The starting design was a nanobody against a bacterial nucleotidyltransferase domain-containing protein. All structures and binding outcomes here are computational estimates, and none has been measured.

Target sequence: MAEKRTSIKKIAQTYVAALKKSHIHVLKAYLFGSYAQHRFSENSDIDIAIVSNDFSGNRFSDRRLIVPLRRSIDKRIDPLPYRPEDFNESDPLVSAILKTGIQIDQ

Starting nanobody: EVKLVESGGGLVQPGGSLRLSCAASGSIGPINLMGWYRQTPGKQRDLVADILSTGITFYGDSVKGRFTISRDNTKNTVYLQMNSLKPEDTAVYYCYGVKKGSGEYWGQGTQVTVSS

Predicted complex (target, then binder):
Amino acid sequence: MAEKRTSIKKIAQTYVAALKKSHIHVLKAYLFGSYAQHRFSENSDIDIAIVSNDFSGNRFSDRRLIVPLRRSIDKRIDPLPYRPEDFNESDPLVSAILKTGIQIDQ
Amino acid sequence: EVKLVESGGGLVQPGGSLRLSCAASGSIGPINLMGWYRQTPGKQRDLVADILSTGITFYGDSVKGRFTISRDNTKNTVYLQMNSLKPEDTAVYYCYGVKKGSGEYWGQGTQVTVSS
């Protein structure tokens, strides 16, 4: 059963709210990947870029701070943490996120 | 500098219980994530359980229902109550912590042995 983009955007908004309740200061958040590009299936990850000064820049430890929060929301959520200085167009993935991603309102 | 110190390991019979403790020192405020990994010789460290300072928990599949993680934020201390222990739970248990902005910290480990 295919899921509507509006429902996925709401799930992402709920996840960002949970991050804030867990004291992560979210500067920017973007939905990206297959759901942002209308190329998703029921098994697709919900890819969310999260920009915050609260991340150290170590991908392993940064993900441990935020991945557990998806459990009460939607297990398909795949968060990608960024420090602000790393979220720039010199990174090809960030460039793609800025080009085709959907910014999540805060 | 943040330091993590484990205690409570030891030898126990199958079906028994142990309670591990890990205290963090050198941090202003609570460590954001605290938890436990375990390692048997020749294998990678596996996540056992962790808990955010907000109380949200995660458990590895092999321990869910048998182990309970908890924490005391005022003491910066995490606890692992291990019930219904099996020989397969034999490992070195490492305390693990993440402080936002600073990164990760590891304890030196405590041996848990489940044997007749």
């Amino acid at each position: 059963m295919a899921e509507k983009r509006t429902s996925i955007k709401k799930i992402a908004q709920t996840y960002v709210a949970a991050l804030k309740k867990s004291h992560i200061h979210v500067l920017k958040a973007y939905l990206f990947g297959s759901y942002a590009q209308h190329r998703f299936s029921e098994n697709s990850d919900i890819d969310i870029a999260i920009v915050s000064n609260d991340f150290s820049g170590n991908r392993f430890s940064d993900r441990r701070l935020i991945v557990p929060l998806r459990r009460s929301i939607d297990k398909r959520i795949d968060p990608l943490p960024y420090r602000p200085e790393d979220f720039n167009e010199s990174d090809p993935l960030v460039s793609a996120i800025l080009k085709t991603g959907i910014q999540i309102d805060q | 500098e943040v330091k993590l110190v484990e205690s409570g390991g030891g030898l126990v019979q199958p079906g028994g219980s142990l309670r591990l403790s890990c205290a963090a020192s050198g941090s202003i405020g609570p460590i954001n994530l605290m938890g436990w990994y375990r390692q048997t010789p020749g294998k990678q460290r596996d996540l056992v359980a962790d808990i955010l300072s907000t109380g949200i928990t995660f458990y590895g599949d092999s321990v869910k229902g048998r182990f309970t993680i908890s924490r005391d934020n005022t003491k910066n201390t995490v606890y692992l109550q291990m019930n219904s222990l099996k020989p397969e739970d034999t490992a070195v248990y490492y305390c693990y912590g993440v402080k936002k902005g600073s990164g990760e910290y590891w304890g030196q480990g405590t041996q848990v042995t489940v044997s007749s």

Numbering is sequential along each chain rather than by an antibody scheme. The nanobody sat on a target helix and neighboring loops. Its Leu33 and Asp50 met target Arg64, Leu52 lay against target Leu65 and Leu69, and Tyr37 and Tyr96 rested on target Phe60. In CDR3, Lys100 and Gly101 engaged target Asp54. Each trial was compared with the best design so far, called the reference.

## Trial 1: E104D

E104D in CDR3 was predicted to boost binding and was kept. Glu104 had only grazed target Asn58, Phe60 and Ser61, whereas Asp104 packed against Ser61. The shorter acid may have fitted more neatly.

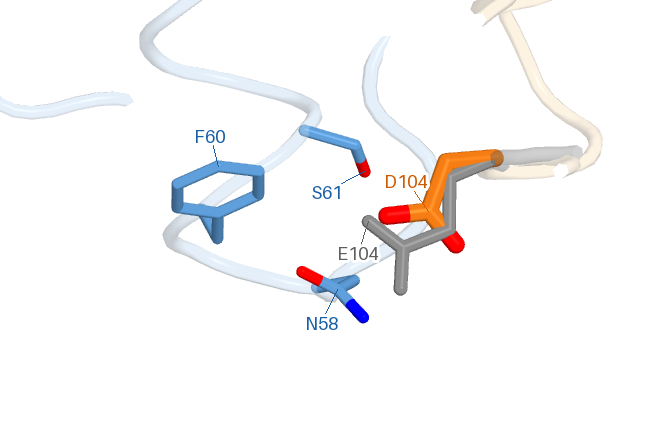
E104D near target Asn58, Phe60 and Ser61, with the old side chain gray, the new one orange and target residues blue. Here and below, any dashes link polar atoms that lie close in one sampled model; the text goes by what most predictions agree on, which may be fewer bonds.

## Trial 2: I56S+K100I

I56S+K100I was predicted to be very harmful and was dropped. No reliable binding pose emerged. CDR2's Ile56 had covered target Leu69, while Lys100 had formed a salt bridge with target Asp54 and a hydrogen bond to the target His23 backbone. Isoleucine can make neither bond, though either mutation could have been responsible.

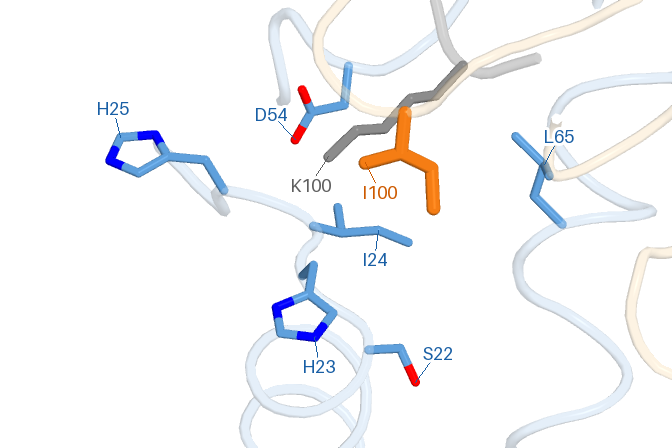
K100I near target His23, Ile24 and Asp54.

## Trial 3: G101R

With G101R, predicted binding was stronger, and this became the reference. Arg101 retained glycine's backbone hydrogen bond with target Asp54, packed against that residue and bonded to the target Asn53 backbone. Binder Lys100 also reached target Ile24. These gains apparently outweighed the nearby positive charge of target Arg83.

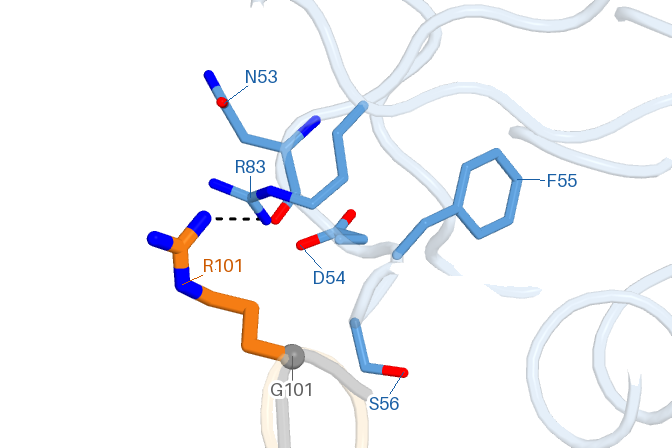
G101R near target Asn53, Asp54 and Arg83.

## Trial 4: L52Y+F58W

L52Y+F58W in CDR2 was predicted to stabilize the complex, and both were carried forward. Leu52 had been touching target Leu69; Tyr52 added packing on Pro68 and a hydrogen bond to the Leu65 backbone. Trp58 lay against target Arg71, which phenylalanine had only brushed, a pairing that suits a broad aromatic ring. Binder Asp50 switched its salt bridge from target Arg64 to Arg71, and Tyr37 and Tyr96 left target Phe60. This trial could not divide the credit.

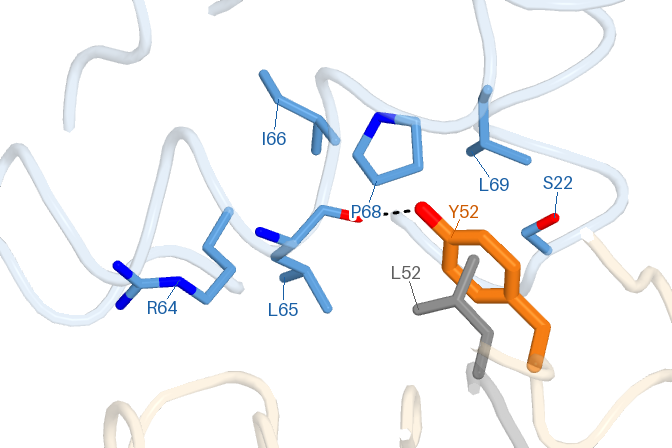
L52Y near target Leu65, Pro68 and Leu69.

## Trial 5: T57N

T57N in CDR2 was predicted to be helpful and was kept. Neither side chain touched the target consistently. Binder Arg101 traded a salt bridge with target Asp54 for a bond to the Asn53 backbone, but the contacts did not explain the gain.

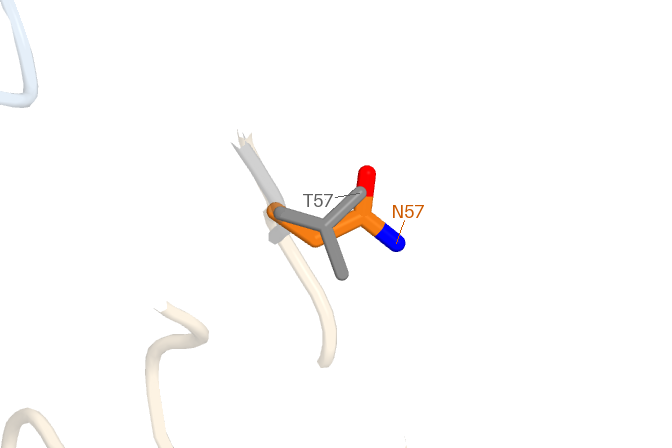
T57N, with no target residue close enough to draw.

## Trial 6: V98P

V98P in CDR3 was predicted to destabilize the complex severely and was discarded. Val98 had packed against target Arg64 and Leu65, and with proline the model found no dependable pose. Proline restricts the backbone and lacks an amide hydrogen, so it may have distorted the base of the loop.

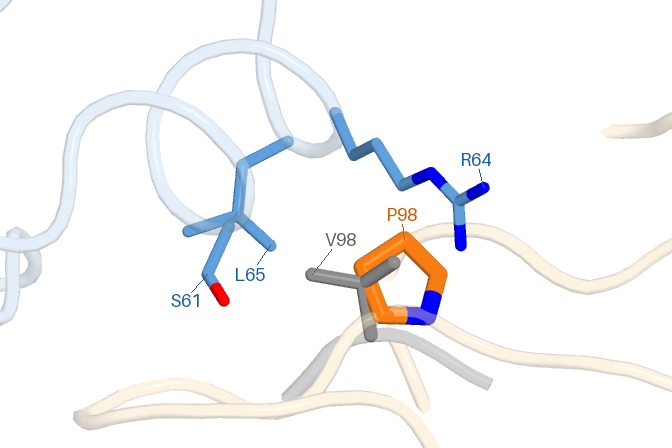
V98P near target Ser61, Arg64 and Leu65.

## Trial 7: L33I

L33I in CDR1 was predicted to be harmless, with no clear gain, so the reference stood. Leu33 had skimmed target Arg64 and Pro68, and Ile33 packed on Pro68. Either aliphatic shape seemed to fit.

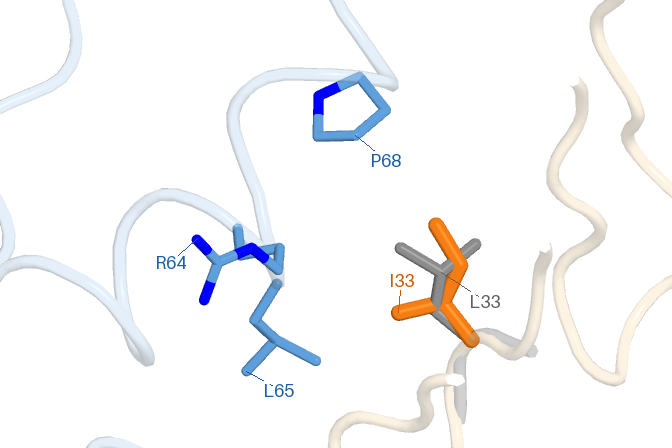
L33I near target Arg64, Leu65 and Pro68.

## Trial 8: I56P+Y96Q

I56P+Y96Q was predicted to boost binding and became the reference. Ile56 had by now only faint contact with the target, and Pro56 had no steady contact. At the base of CDR3, Tyr96 had packed on target Arg64, whereas Gln96 hydrogen-bonded to it. Binder Tyr37 also bonded to that arginine, and Leu33 and Leu47 packed against it, although Asp104 lost a salt bridge to it. A better enclosure for Arg64 is a plausible explanation, but neither mutation was tested alone.

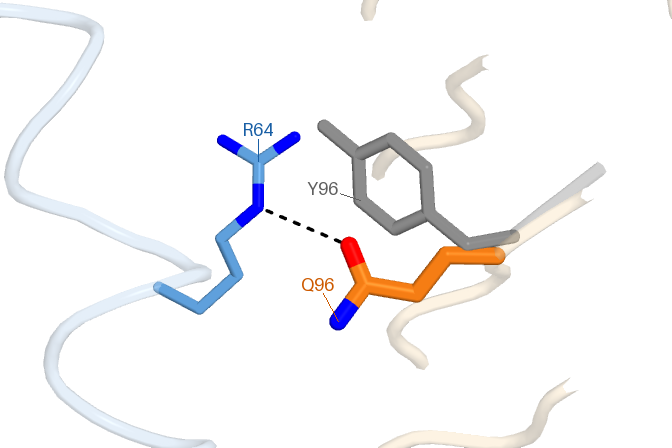
Y96Q beside target Arg64.

## Trial 9: N32K+L33F

Predicted binding was much weaker with N32K+L33F in CDR1, and the pair was rejected. Asn32 had rested on target Leu65 and Leu33 on target Arg64; the mutant could not be placed with confidence. Added bulk, or a positive charge near the arginine, may have been to blame.

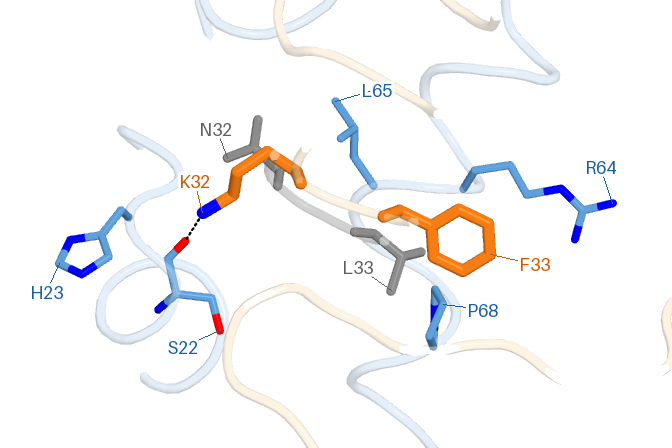
N32K+L33F near target Arg64, Leu65 and Pro68.

## Trial 10: R101G

R101G left predicted binding about the same, and Arg101 stayed. Glycine gave up the packing and salt bridge with target Asp54 but preserved the backbone hydrogen bond. The arginine side chain, favored in trial 3, seemed dispensable in this later setting.

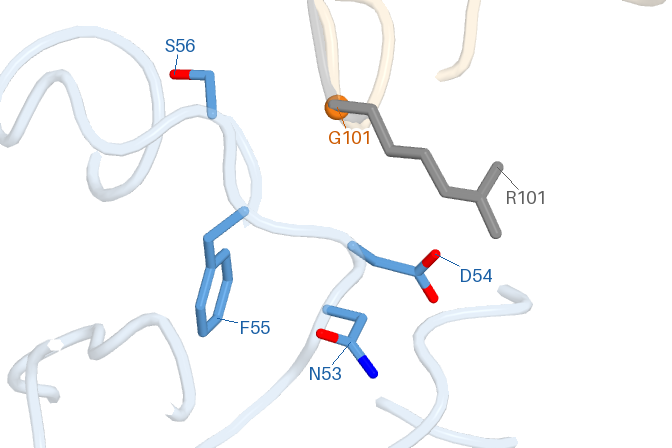
R101G near target Asn53, Asp54 and Phe55.

## Trial 11: D104E

D104E was predicted to be neutral, so the reference kept Asp104. Both acids now packed on target Ser61, which may be why aspartate's earlier advantage did not recur.

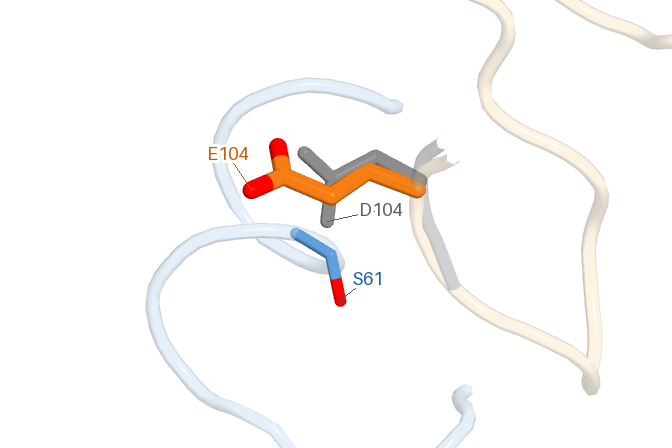
D104E beside target Ser61.

## Trial 12: D50W+D104T

D50W+D104T was predicted to diminish binding sharply and was dropped. No convincing pose remained. In the reference, CDR2's Asp50 bridged both target Arg64 and Arg71, and Asp104 touched target Ser61. The pair removed two negative charges from a binder facing a basic helix, though their effects could not be separated here.

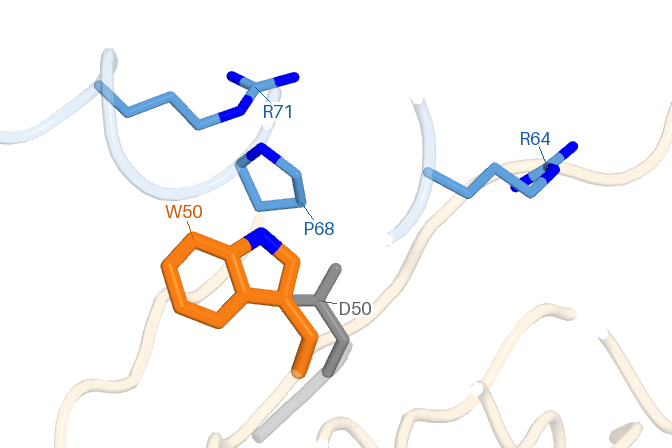
D50W near target Arg64, Pro68 and Arg71.

## Trial 13: Y52L

Y52L was predicted to be very harmful, and Tyr52 stayed. Leucine still touched target Leu69 but lost Pro68 and the bond to the Leu65 backbone. Binder Thr54 also lost its hydrogen bond to target Ser22, and Val98 slipped off target Arg64. The tyrosine appeared to steady contacts beyond its own.

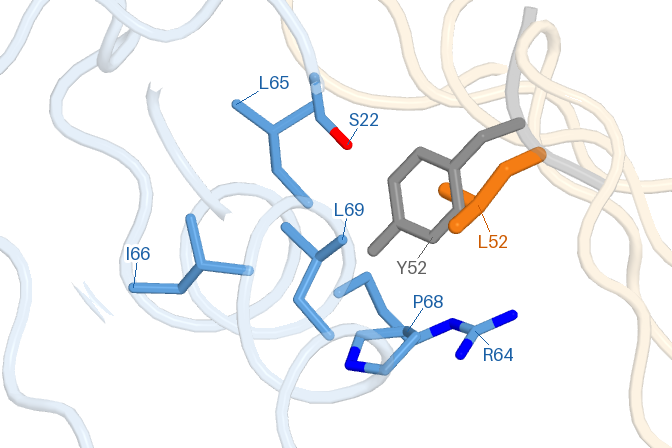
Y52L near target Leu65, Pro68 and Leu69.

## Trial 14: Y52F+T54V

Y52F+T54V was predicted to destabilize the complex greatly and was set aside. Each mutation removed a hydroxyl group. Phe52 held only target Leu69, without tyrosine's hydrogen bond or Pro68 contact. Val54 lost threonine's bond to target Ser22 and its packing on Ser22 and His23. Either hydroxyl, or both, may have mattered.

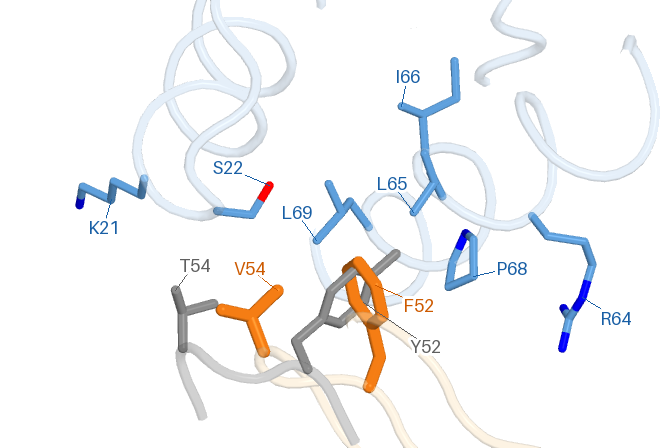
Y52F+T54V near target Ser22, Leu65, Pro68 and Leu69.

## Trial 15: Y52R

With Y52R, predicted binding was far weaker, and the reference was unchanged. Arg52 bonded to the target Leu65 backbone and touched Leu69, as tyrosine had, but missed Pro68. Binder Leu47 and Val98 both left target Arg64. The hydrogen bond apparently could not make up for a flexible, charged side chain on this greasy patch.

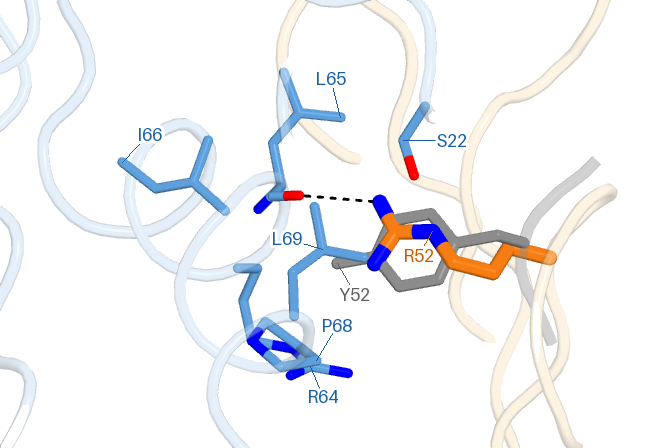
Y52R near target Arg64, Leu65, Pro68 and Leu69.

## Trial 16: D50W

D50W alone was predicted to diminish binding severely and was rejected. Trp50 packed on target Pro68 but forfeited the salt bridges with Arg64 and Arg71. Binder Leu33, Leu47 and Gln96 all lost hold of Arg64 too. This suggested that a small acid organized the site, and that D50W could account for much of the loss in trial 12.

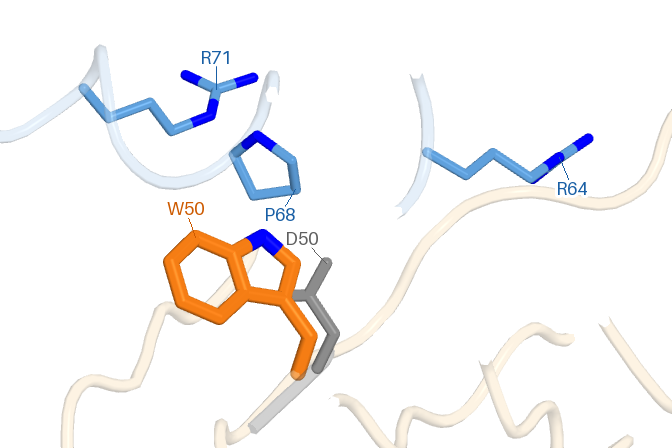
D50W with target Arg64, Pro68 and Arg71.

## Trial 17: Y52L+W58F

Y52L+W58F was predicted to be highly harmful and was not kept. Leu52 again retained only target Leu69, while Phe58 packed on target Arg71 as tryptophan had. Since Y52L alone had caused a large predicted loss, this revealed little about position 58.

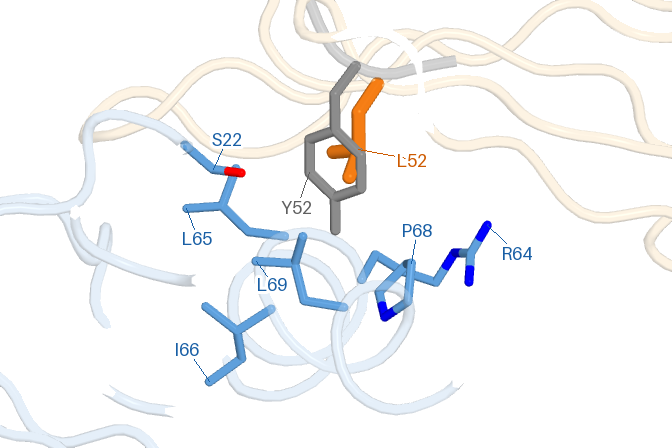
Y52L with target Leu65, Pro68 and Leu69.

## Trial 18: K100N+R101E

Predicted binding was much weaker with K100N+R101E, which was discarded. Both salt bridges to target Asp54 disappeared. Asn100 hydrogen-bonded to Asp54 but lost target His23 and Ile24, and Glu101 kept only the backbone bond. Because glycine had been tolerated at 101, the likely causes were losing the lysine, placing an acid beside Asp54, or both.

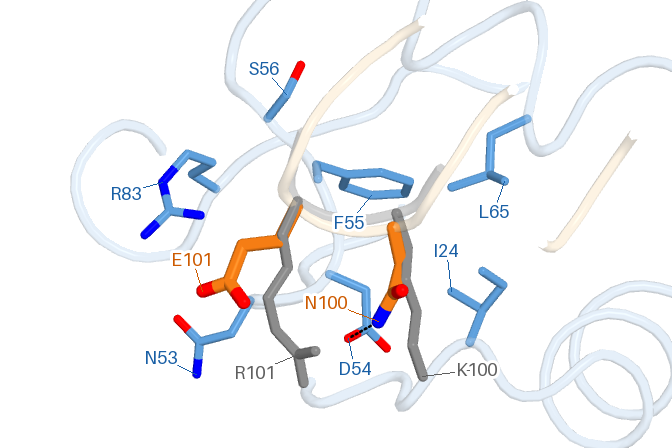
K100N+R101E near target Ile24, Asn53 and Asp54.

## Trial 19: Y52I

Y52I was predicted to destabilize the complex markedly, so tyrosine remained. Ile52 packed on both target Pro68 and Leu69 but could not bond to the Leu65 backbone, and binder Val98 again left target Arg64. Taken with Y52R, this suggested that the position needed packing and hydrogen bonding together.

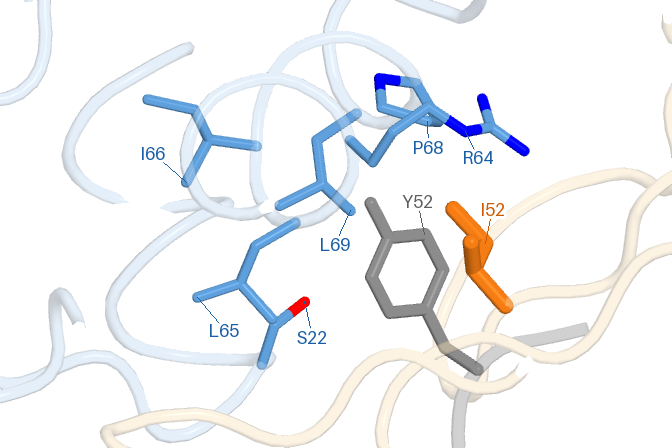
Y52I near target Leu65, Pro68 and Leu69.

## The overall best design

The best design was the reference from trial 8, carrying L52Y+I56P+T57N+F58W+Y96Q+G101R+E104D. Its predicted binding was far stronger than the starting design's, and its interface was modelled with confidence.

Final nanobody: EVKLVESGGGLVQPGGSLRLSCAASGSIGPINLMGWYRQTPGKQRDLVADIYSTGPNWYGDSVKGRFTISRDNTKNTVYLQMNSLKPEDTAVYYCQGVKKRSGDYWGQGTQVTVSS

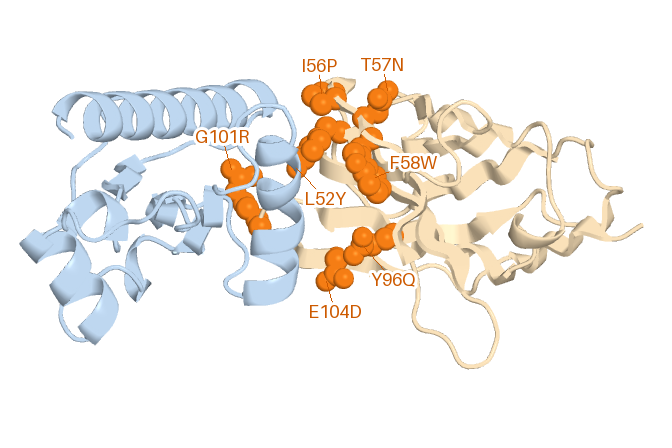
The final complex, with the target pale blue, the binder pale orange and side chains that differ from the start as orange spheres.

## What this target wants

The predictions favored tyrosine at binder position 52, covering target Pro68 and Leu69 while bonding to the Leu65 backbone, and a small acid at 50 to bridge target Arg64 and Arg71. Around Arg64, the best model placed hydrogen-bonding groups at binder positions 37 and 96 and aliphatic side chains at 33, 47 and 98. It also set an aromatic ring at 58 against target Arg71.

At the target's loops, the predictions favored a hydroxyl at binder position 54 for target Ser22 and lysine at 100 for target His23 and Asp54, though both were changed only in pairs. There was more latitude at binder positions 33 (leucine or isoleucine), 101 (arginine or glycine) and 104 (either acid).

The predictions argued against tryptophan at 50, proline at 98 and every tested replacement for Tyr52. On paired evidence, they also discouraged enlarging 32 and 33 together or removing the positive charge that faces target Asp54.